# Mutating an antibody Fv against a PEGA domain

How does an antibody grip a surface with so few large side chains to hold? This site, on a PEGA domain-containing protein from Rhodospirillales, combines strands bearing valine, leucine and scattered polar residues with glycine-rich loops. Much of the available chemistry is backbone, which demands close approach and well-aimed hydrogen bonds. All structures and binding effects described here are computed, not measured.

Target sequence: MKTRTLSLLALLALAACTYPTTTVRTVDTRPQLAFANASPTAVLLVNGVSMGPVSSFDGKNRTLQLDRGTHKVEVQDGGRLVFSQSVYLGDDMTKTITLPN

Starting Fv: VH: EVQLQESGPSLVKPSQTLSLTCSVTGDSITRYYWSWIRKFPGNKLEYMGYIYGEDSANYHPSLKSRISITRDTSKNQHYLQLSSVTTEDTATYYCANSLRNYWGEGTLVTVSA VL: DIVLTQSPATLSVTPGDSVSLSCRASQSVGIFLHWYQQKSHESPRLLIKYGSTLASGIPSRFSGSGSGTDFTLSINSVETEDFGMYFCQQTLRTPQTFGGGTKLEIK

Here is the predicted structure of the unmutated complex.
């Protein structure tokens, strides 16, 4: 029993000095944004800058990586404003916005 | 039926601020984004910018230092202000939502001493 | 900014001719390219949206094709009311931009 406890401490050292530090800190922690129910004619703007067709950010093939913080997210489709909100995005977060029909 | 009408002065002196109003009837301005587009002598069109939301606008980079697009939802109007005008700002100004095919009649603004 | 280059600058035709107008984008705009007509003393009128979709109330002699960077507006059998200016517009990238226009005039 007590010899296996020492083996657990050795495993922590083998995992590049600790479990938590190697697993978490090697991954880009910046938030990801994705959209569901996107029309093929809808365009995404973040802070007034076009990011292209909203349908390309489907959360499966592609997400939009943004800095941590609040972003003005707008979706336009055929001259209509489909979505317009200030959205807070935190580190290690993937937020999926489902667009209205 | 949605209708747009521009109003404002037809003559502005250099260095002054050009101010135009777009009056919208037939629907609420809150449902769309609204643009200002101008046509220069020689038939060149420029997309000046648009307004979305109450405090948000997107502007052509060449105009960003001197343009302001605002709206008043209670009057169902949106506005263009262009400061420090020169004779190169002489154009016909349209308020529009071009993808909805909503256009005002256009108003010619001449900048002349 | 995405530059849209329209050609030719002027196209002189006889009513009944069929014509094609070109719009080329400096970088891809996908399907987000639209065509407008403007006659003398009138406001612009939407003809084609999203490269190939005919706008409401536009005669079927107008058609659009292309995606990405190369777009074409076609008029099959030009009528006398078709003379005027034609503009393309991209709406994919901020700022939105127009082409320089093609003047369609009677020969």
């Amino acid at each position: 029993m007590k010899t296996r406890t020492l083996s657990l401490l050795a495993l922590l050292a083998l995992a590049a000095c600790t479990y938590p530090t190697t697993t978490v800190r090697t991954v880009d922690t910046r938030p990801q944004l994705a959209f569901a129910n996107a029309s093929p004619t809808a365009v995404l703007l973040v802070n007034g800058v076009s990011m292209g067709p909203v349908s390309s950010f489907d959360g499966k093939n592609r997400t939009l990586q943004l800095d941590r913080g609040t972003h003005k997210v707008e979706v336009q489709d055929g001259g209509r404003l489909v979505f317009s909100q200030s959205v807070y995005l935190g580190d290690d977060m993937t937020k999926t916005i489902t667009l209205p029909n | 039926e949605v209708q747009l009408q521009e109003s404002g002065p037809s003559l502005v002196k250099p260095s002054q601020t050009l101010s135009l109003t777009c009056s919208v009837t037939g629907d609420s301005i809150t449902r769309y984004y609204w643009s200002w587009i101008r046509k220069f002598p020689g038939n060149k069109l420029e997309y000046m910018g648009y307004i979305y939301g109450e405090d948000s606008a997107n502007y052509h980079p060449s105009l960003k230092s001197r343009i302001s697009i605002t709206r008043d939802t209670s009057k169902n109007q949106h506005y263009l202000q262009l400061s420090s005008v020169t004779t190169e700002d002489t154009a016909t100004y349209y308020c529009a939502n071009s993808l909805r095919n909503y256009w005002g009649e256009g108003t010619l603004v001449t900048v002349s001493a | 900014d995405i530059v849209l280059t329209q050609s030719p600058a002027t196209l002189s035709v006889t009513p009944g001719d069929s014509v094609s107008l070109s719009c080329r984008a400096s970088q891809s705009v996908g399907i987000f390219l639209h065509w407008y007509q403007q006659k003398s003393h009138e406001s612009p009128r939407l003809l084609i949206k999203y490269g190939s979709t005919l706008a409401s109330g536009i005669p079927s002699r107008f058609s659009g094709s292309g995606s990405g960077t190369d777009f074409t507006l076609s008029i099959n059998s030009v009528e006398t009311e078709d003379f005027g200016m034609y503009f393309c517009q991209q709406t994919l990238r901020t700022p939105q931009t127009f082409g320089g226009g093609t003047k369609l005039e009677i020969k």

Numbering is sequential along each chain. Fv residues are labelled heavy or light. Each candidate is made from, and compared with, the template: the best design so far.

## Heavy L99->A/R100->N

In CDR-H3, heavy L99 rests on target G78, while heavy R100 lies against target G79, near the like charge of target R80. Predicted binding is much weaker with these mutations, and no reliable pose emerges. Removing the charge could ease repulsion, but both replacements are shorter and probably leave the glycine loop poorly covered.

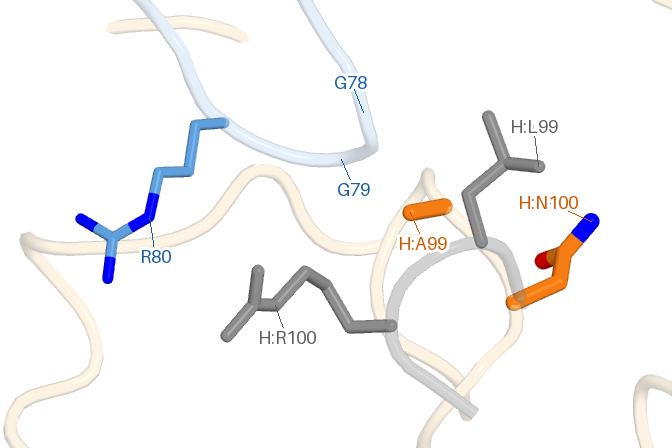
Heavy L99->A/R100->N overlaid on the template's pose by target G78, G79 and R80, with old side chains gray, new ones orange and target residues blue. Throughout, dashed lines are the polar contacts of just the one model drawn; some don't hold up in repeat predictions, and the text doesn't count them.

## Heavy Y52->I/light T94->K

Heavy Y52 in CDR-H2 leans on target E74, and light T94 in CDR-L3 hydrogen-bonds to the backbone of target S50. The predicted effect is strongly negative. The complex cannot be placed with confidence. Isoleucine lacks tyrosine's ring and hydroxyl, and lysine is a poor copy of a short hydrogen-bonding side chain, so either could be responsible.

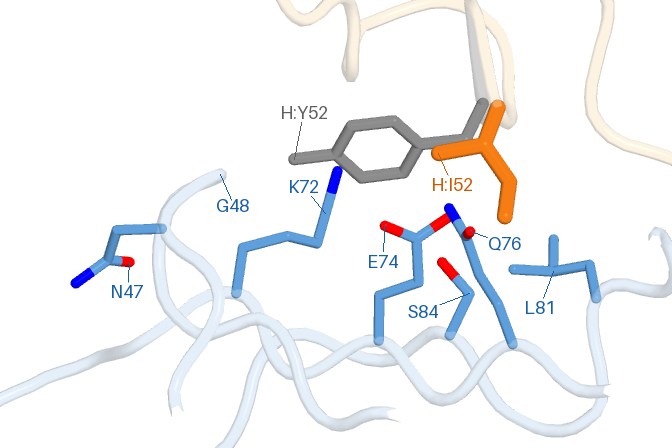
Heavy Y52->I overlaid on the template's pose near target E74, Q76 and L81.

## Heavy S98->T/light R93->S

Heavy S98 in CDR-H3 has no persistent target contact, whereas light R93 in CDR-L3 donates a hydrogen bond to the backbone of target S50. The pair is expected to enhance affinity and becomes the template.

Heavy T98 stays off the target, and light S93 only grazes target S50. The gains appear elsewhere: heavy Y33 reaches target R80, and heavy Y52 meets target L81. The Fv may settle more closely, though neither mutation can be credited alone.

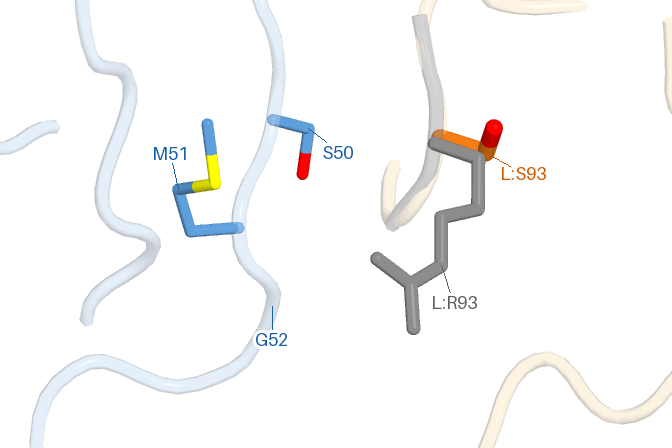
Light R93->S beside target S50, M51 and G52.

## Heavy S56->N

This CDR-H2 serine hydrogen-bonds to target K72. Asparagine is predicted to impair binding severely. It makes only marginal contact with the lysine, while heavy Y50 loses target Q76 and heavy Y33 loses target R80. The larger amide seems to fit badly enough to disturb neighboring contacts.

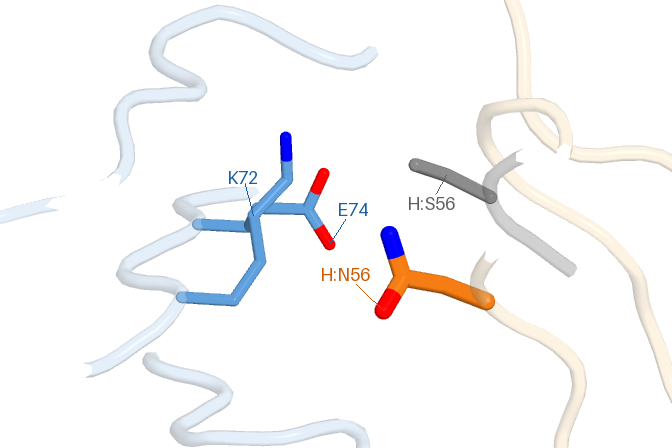
Heavy S56->N near target K72 and E74.

## Heavy Y32->R/light F32->L

Both rings belong to CDR1 loops. Heavy Y32 lies against target R80, and light F32 covers target T41, V43 and P53. The candidate is predicted to be very harmful, with no dependable pose. Arginine would bring positive charge toward target R80, and leucine offers less flat surface to the patch around target V43. Both are plausible costs.

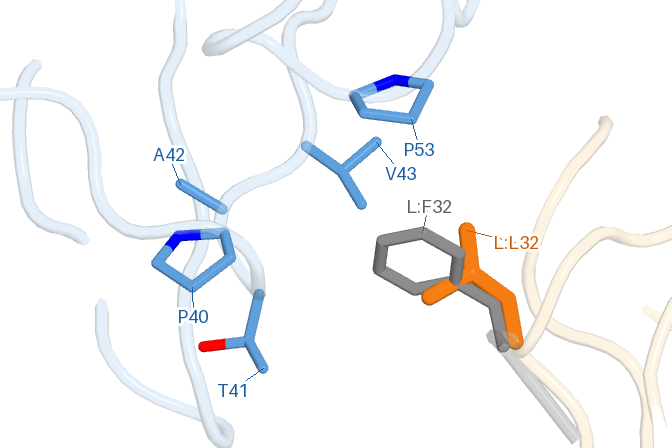
Light F32->L overlaid on the template's pose by target T41, V43 and P53.

## Heavy Y52->R/N58->M

In CDR-H2, heavy Y52 now touches target E74 and L81 and hydrogen-bonds to that glutamate. Heavy N58 bonds to the backbone of target G48. Predicted binding is far weaker.

Heavy R52 forms a salt bridge with target E74 but leaves L81, and heavy M58 contacts target G48 without a hydrogen bond. The pose shifts, separating heavy Y33 from target R80 and heavy Y50 from target Q76. The salt bridge apparently cannot repay these losses.

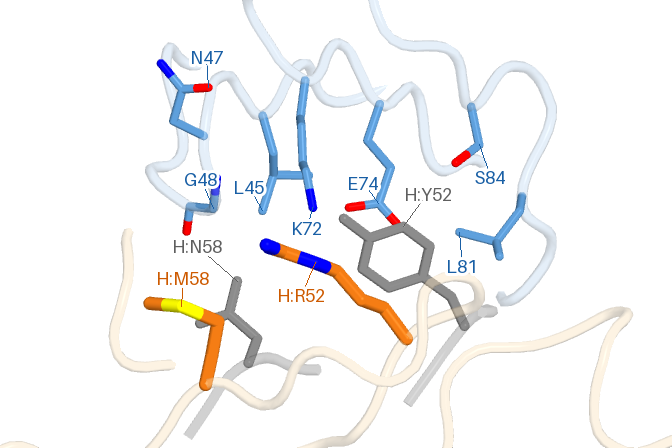
Heavy Y52->R/N58->M near target G48, E74 and L81.

## Heavy Y33->W/Y50->W

Heavy Y33 in CDR-H1 contacts target Q76, G79 and R80. Heavy Y50 in CDR-H2 sits against target Q76 and hydrogen-bonds to it and to target E74. The tryptophans are expected to reduce affinity sharply, and the model finds no convincing arrangement. Two larger rings may crowd the space around target Q76, besides removing the bonding hydroxyl of heavy Y50.

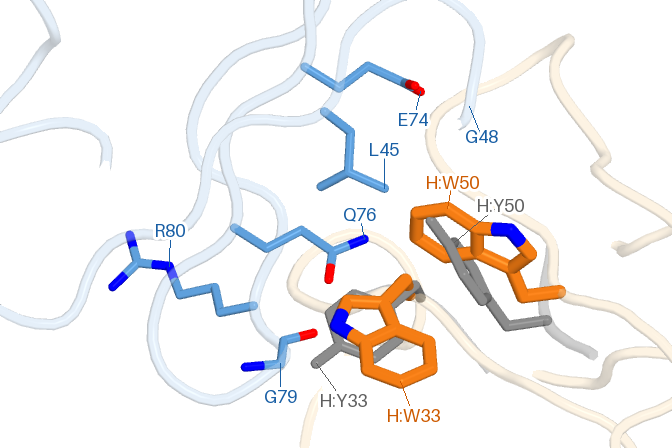
Heavy Y33->W/Y50->W near target E74, Q76, G79 and R80.

## Light L92->V

Light L92 in CDR-L3 bonds to target S50 through its own backbone and lays its side chain over target G52 and P53. The predicted effect of valine is large and negative. The backbone bond survives, but the side-chain contacts vanish. Valine is hydrophobic too, so the likely problem is its shorter reach.

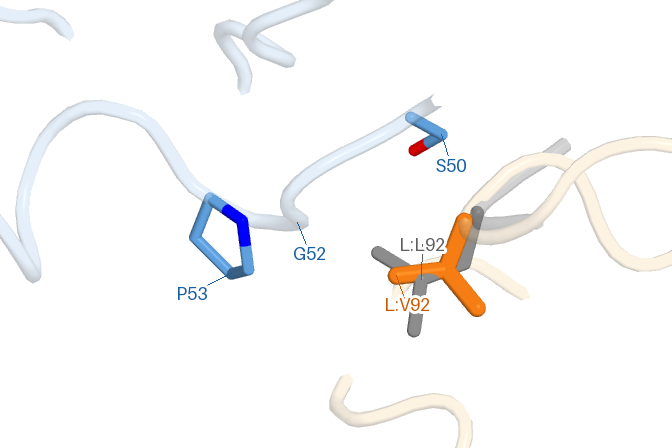
Light L92->V beside target S50, G52 and P53.

## Heavy N97->S/L99->F

Heavy N97 in CDR-H3 touches target G79 and hydrogen-bonds to its backbone, while heavy L99 covers target G78. This combination is predicted to impair binding greatly and gives no trustworthy pose. Serine may be too short to keep the bond, or phenylalanine too bulky to let the loops approach.

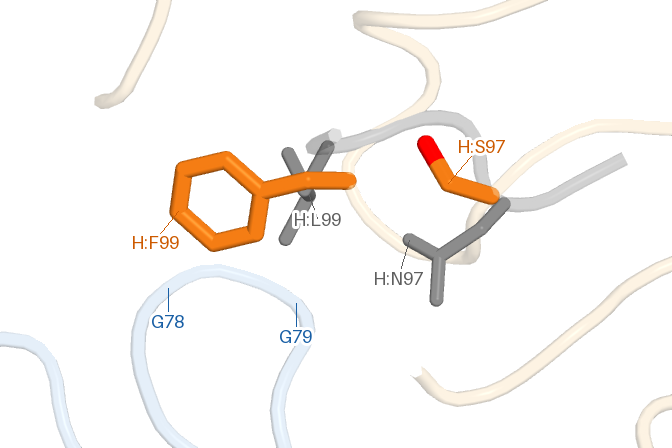
Heavy N97->S/L99->F beside target G78 and G79.

## Heavy L99->S/light L92->V

These leucines cover separate glycine-bearing patches: heavy L99 at target G78, and light L92 at target G52 and P53. Predicted binding is much weaker, and the pose is unresolved. The valine is already costly alone, so the effect of serine at heavy 99 cannot be read separately.

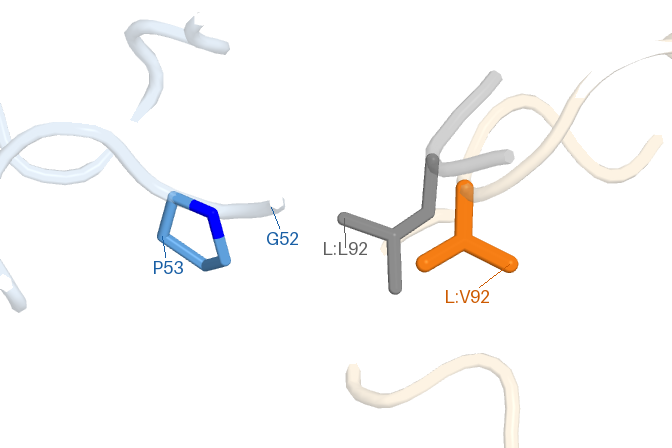
Light L92->V overlaid on the template's pose by target G52 and P53.

## Heavy Y32->N

The ring of heavy Y32 lies along target R80. Asparagine is predicted to be harmful. The Fv adopts a different pose, in which heavy N32 merely brushes target D67. A broad ring suits arginine's long chain and flat charged tip, and its loss probably removes an anchor for the original orientation.

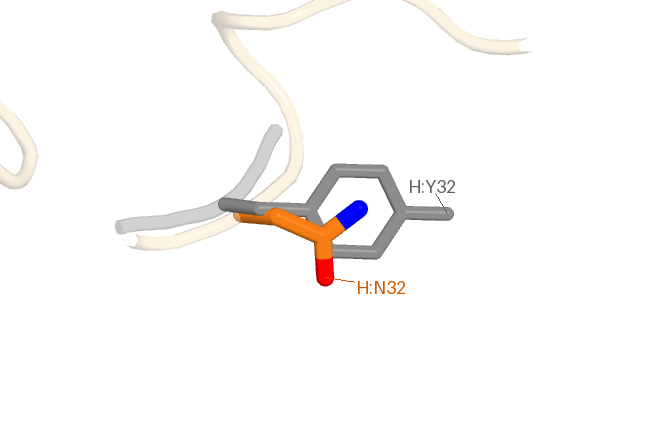
Heavy Y32->N, with the template overlaid on the candidate's pose and no target residue near enough to draw.

## Heavy Y33->F/A57->T

Heavy Y33 touches target Q76, G79 and R80, while heavy A57 in CDR-H2 has no lasting contact. The predicted effect is positive, and this candidate is carried forward as the template.

Heavy F33 keeps those partners, adds target L45 and L81, and forms a backbone-to-backbone hydrogen bond with target G79. Heavy Y52 also reaches target L45, and heavy L99 reaches target G79. In exchange, heavy Y50 lets go of target Q76, and heavy N58 of target G48. Dropping the hydroxyl plausibly lets the ring nestle among the leucines, although heavy T57, still off the target, may contribute indirectly.

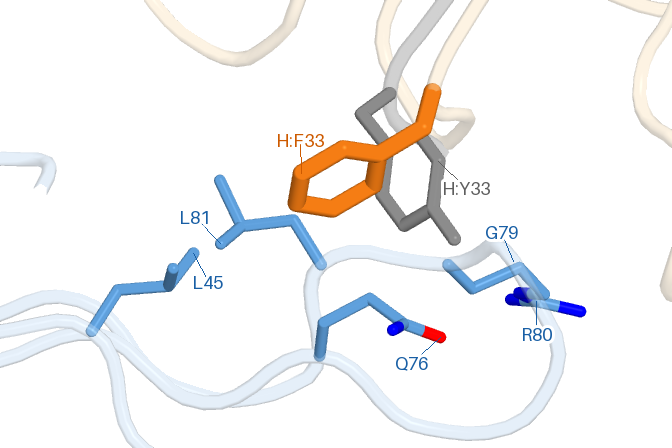
Heavy Y33->F among target L45, Q76, G79, R80 and L81.

## Heavy S56->L/light L92->E

Heavy S56 now only skims target K72, and light L92 still covers target G52 and P53. The mutations are expected to reduce affinity greatly, with no credible pose remaining. Glutamate puts a charge against a nonpolar patch, and leucine adds bulk where asparagine already fares poorly. Either may explain the loss.

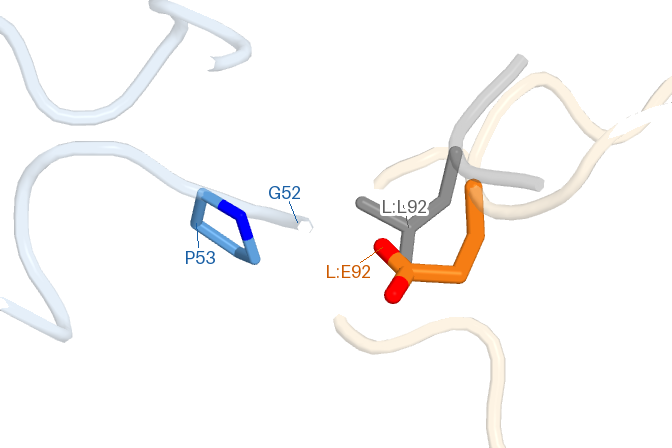
Light L92->E overlaid on the template's pose by target G52 and P53.

## Light I31->S

Light I31 in CDR-L1 makes glancing contact with target P40 and T41. Serine is predicted to be very harmful. It has no stable target contact, and heavy L99 loses target G79. These modest changes do not fully explain so large an effect; isoleucine may help support the adjacent light F32.

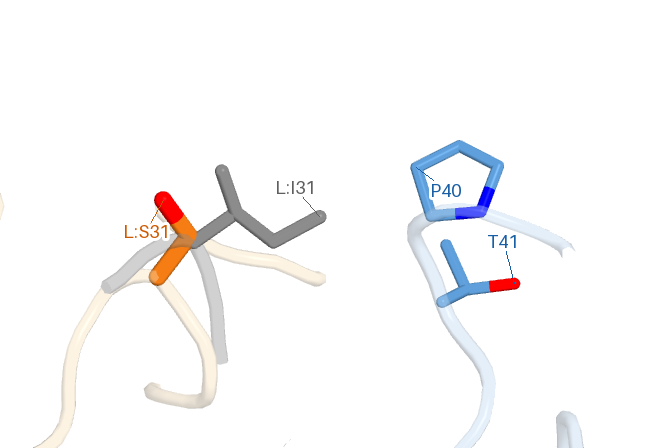
Light I31->S near target P40 and T41.

## Light P95->I

This CDR-L3 proline has no sustained contact with the target. Isoleucine is predicted to improve binding, and the candidate becomes the template.

Light I95 also stays clear of the target. However, heavy N58 and light T94 recover their hydrogen bonds to the backbones of target G48 and S50, respectively, and light F32 extends to target A42. Releasing proline's backbone constraint may let the loop position its neighbors better.

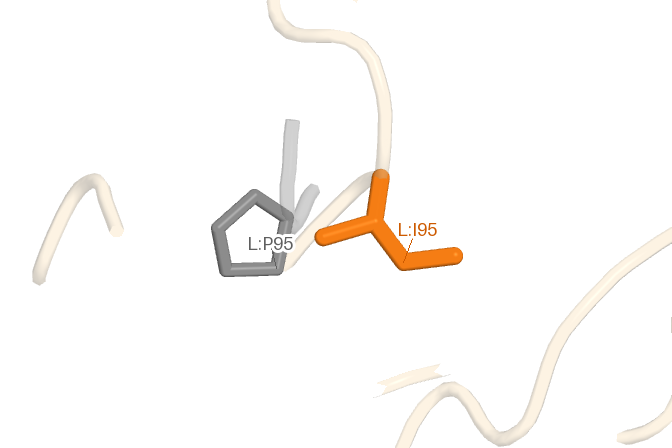
Light P95->I, with no target residue near enough to draw.

## Heavy Y52->E/light I31->V

Heavy Y52 contacts target L45 and L81 and hydrogen-bonds to target E74. Light I31 lightly brushes target P40 and T41. Predicted binding is far weaker.

Heavy E52 faces the like charge of target E74, and light V31 has no consistent contact. Heavy F33 loses target L45, heavy N58 its bond to target G48, and light F32 target A42. Repulsion and the missing ring are likely causes, but shortening light I31 may also matter.

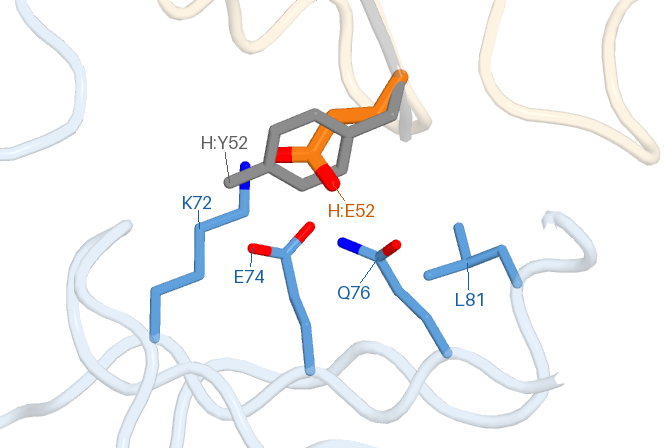
Heavy Y52->E near target K72, E74, Q76 and L81, with the template overlaid on the candidate's pose.

## Heavy Y32->F/Y50->S

Heavy Y32 rests against target R80, while heavy Y50 retains only a faint contact with target L45. The predicted effect is strongly negative, and no pose is well supported. The target contacts do not explain this, since phenylalanine keeps the ring. Heavy Y50 may brace nearby loops, or the hydroxyl of heavy Y32 may matter.

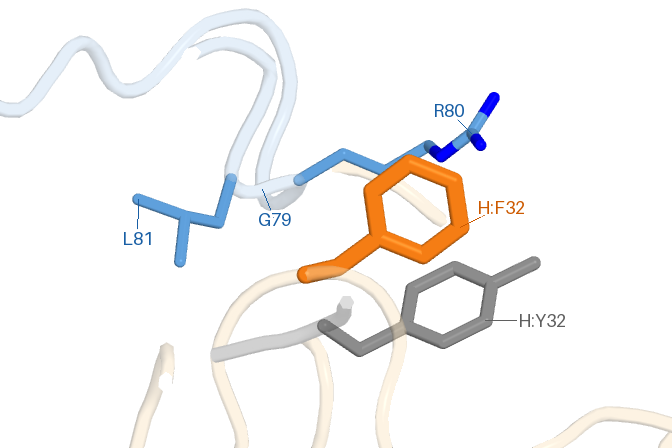
Heavy Y32->F overlaid on the template's pose by target G79, R80 and L81.

## The resulting design

The best design is the light P95->I candidate, which carries heavy Y33->F/A57->T/S98->T and light R93->S/P95->I. Its predicted binding is much stronger than that of the starting Fv, and its interface is modelled with confidence.

Final Fv: VH: EVQLQESGPSLVKPSQTLSLTCSVTGDSITRYFWSWIRKFPGNKLEYMGYIYGEDSTNYHPSLKSRISITRDTSKNQHYLQLSSVTTEDTATYYCANTLRNYWGEGTLVTVSA VL: DIVLTQSPATLSVTPGDSVSLSCRASQSVGIFLHWYQQKSHESPRLLIKYGSTLASGIPSRFSGSGSGTDFTLSINSVETEDFGMYFCQQTLSTIQTFGGGTKLEIK

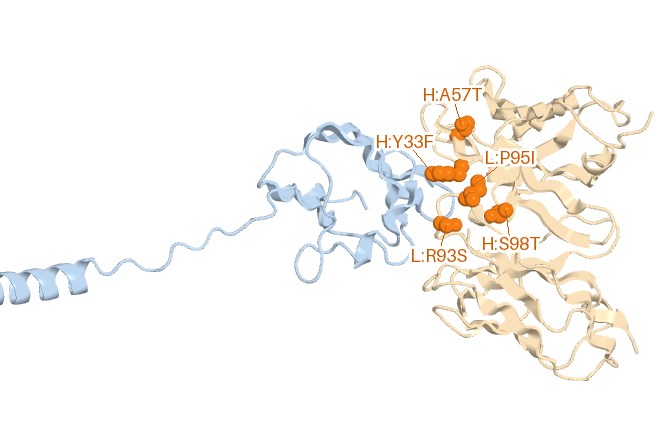
The whole final complex, with the target pale blue, the Fv pale orange and side chains that differ from the start as orange spheres.

## What this target wants from a binder

The predictions favor aromatic rings around target L45, R80 and L81. Heavy F33 contacts the leucines and the arginine, heavy Y32 flanks the arginine, and heavy Y52 combines leucine contacts with a hydrogen bond to target E74. Heavy L99 covers target G78 and G79, with heavy R100 against target R80. On the light chain, F32 spans target T41 to V43 and P53, and position 92 needs leucine's reach to cover target G52 and P53.

Target backbone supplies most of the hydrogen bonds. The favored design pairs heavy N58 with target G48, heavy N97 with target G79, light Y50 with target G78, and light T94 with target S50. Main-chain bonds from heavy R31, heavy F33 and light L92 reach target L81, G79 and S50, respectively.

The predictions argue against shortening light I31 or L92, enlarging heavy S56, or giving up the ring of heavy Y32. Charged replacements at heavy 52, paired tryptophans at heavy 33 and 50, and substitutions at heavy 99 also fare badly, though only combinations are tested. Every predicted gain includes a mutation at a position with no persistent target contact, so the residues that shape the loops deserve attention alongside those that touch the target.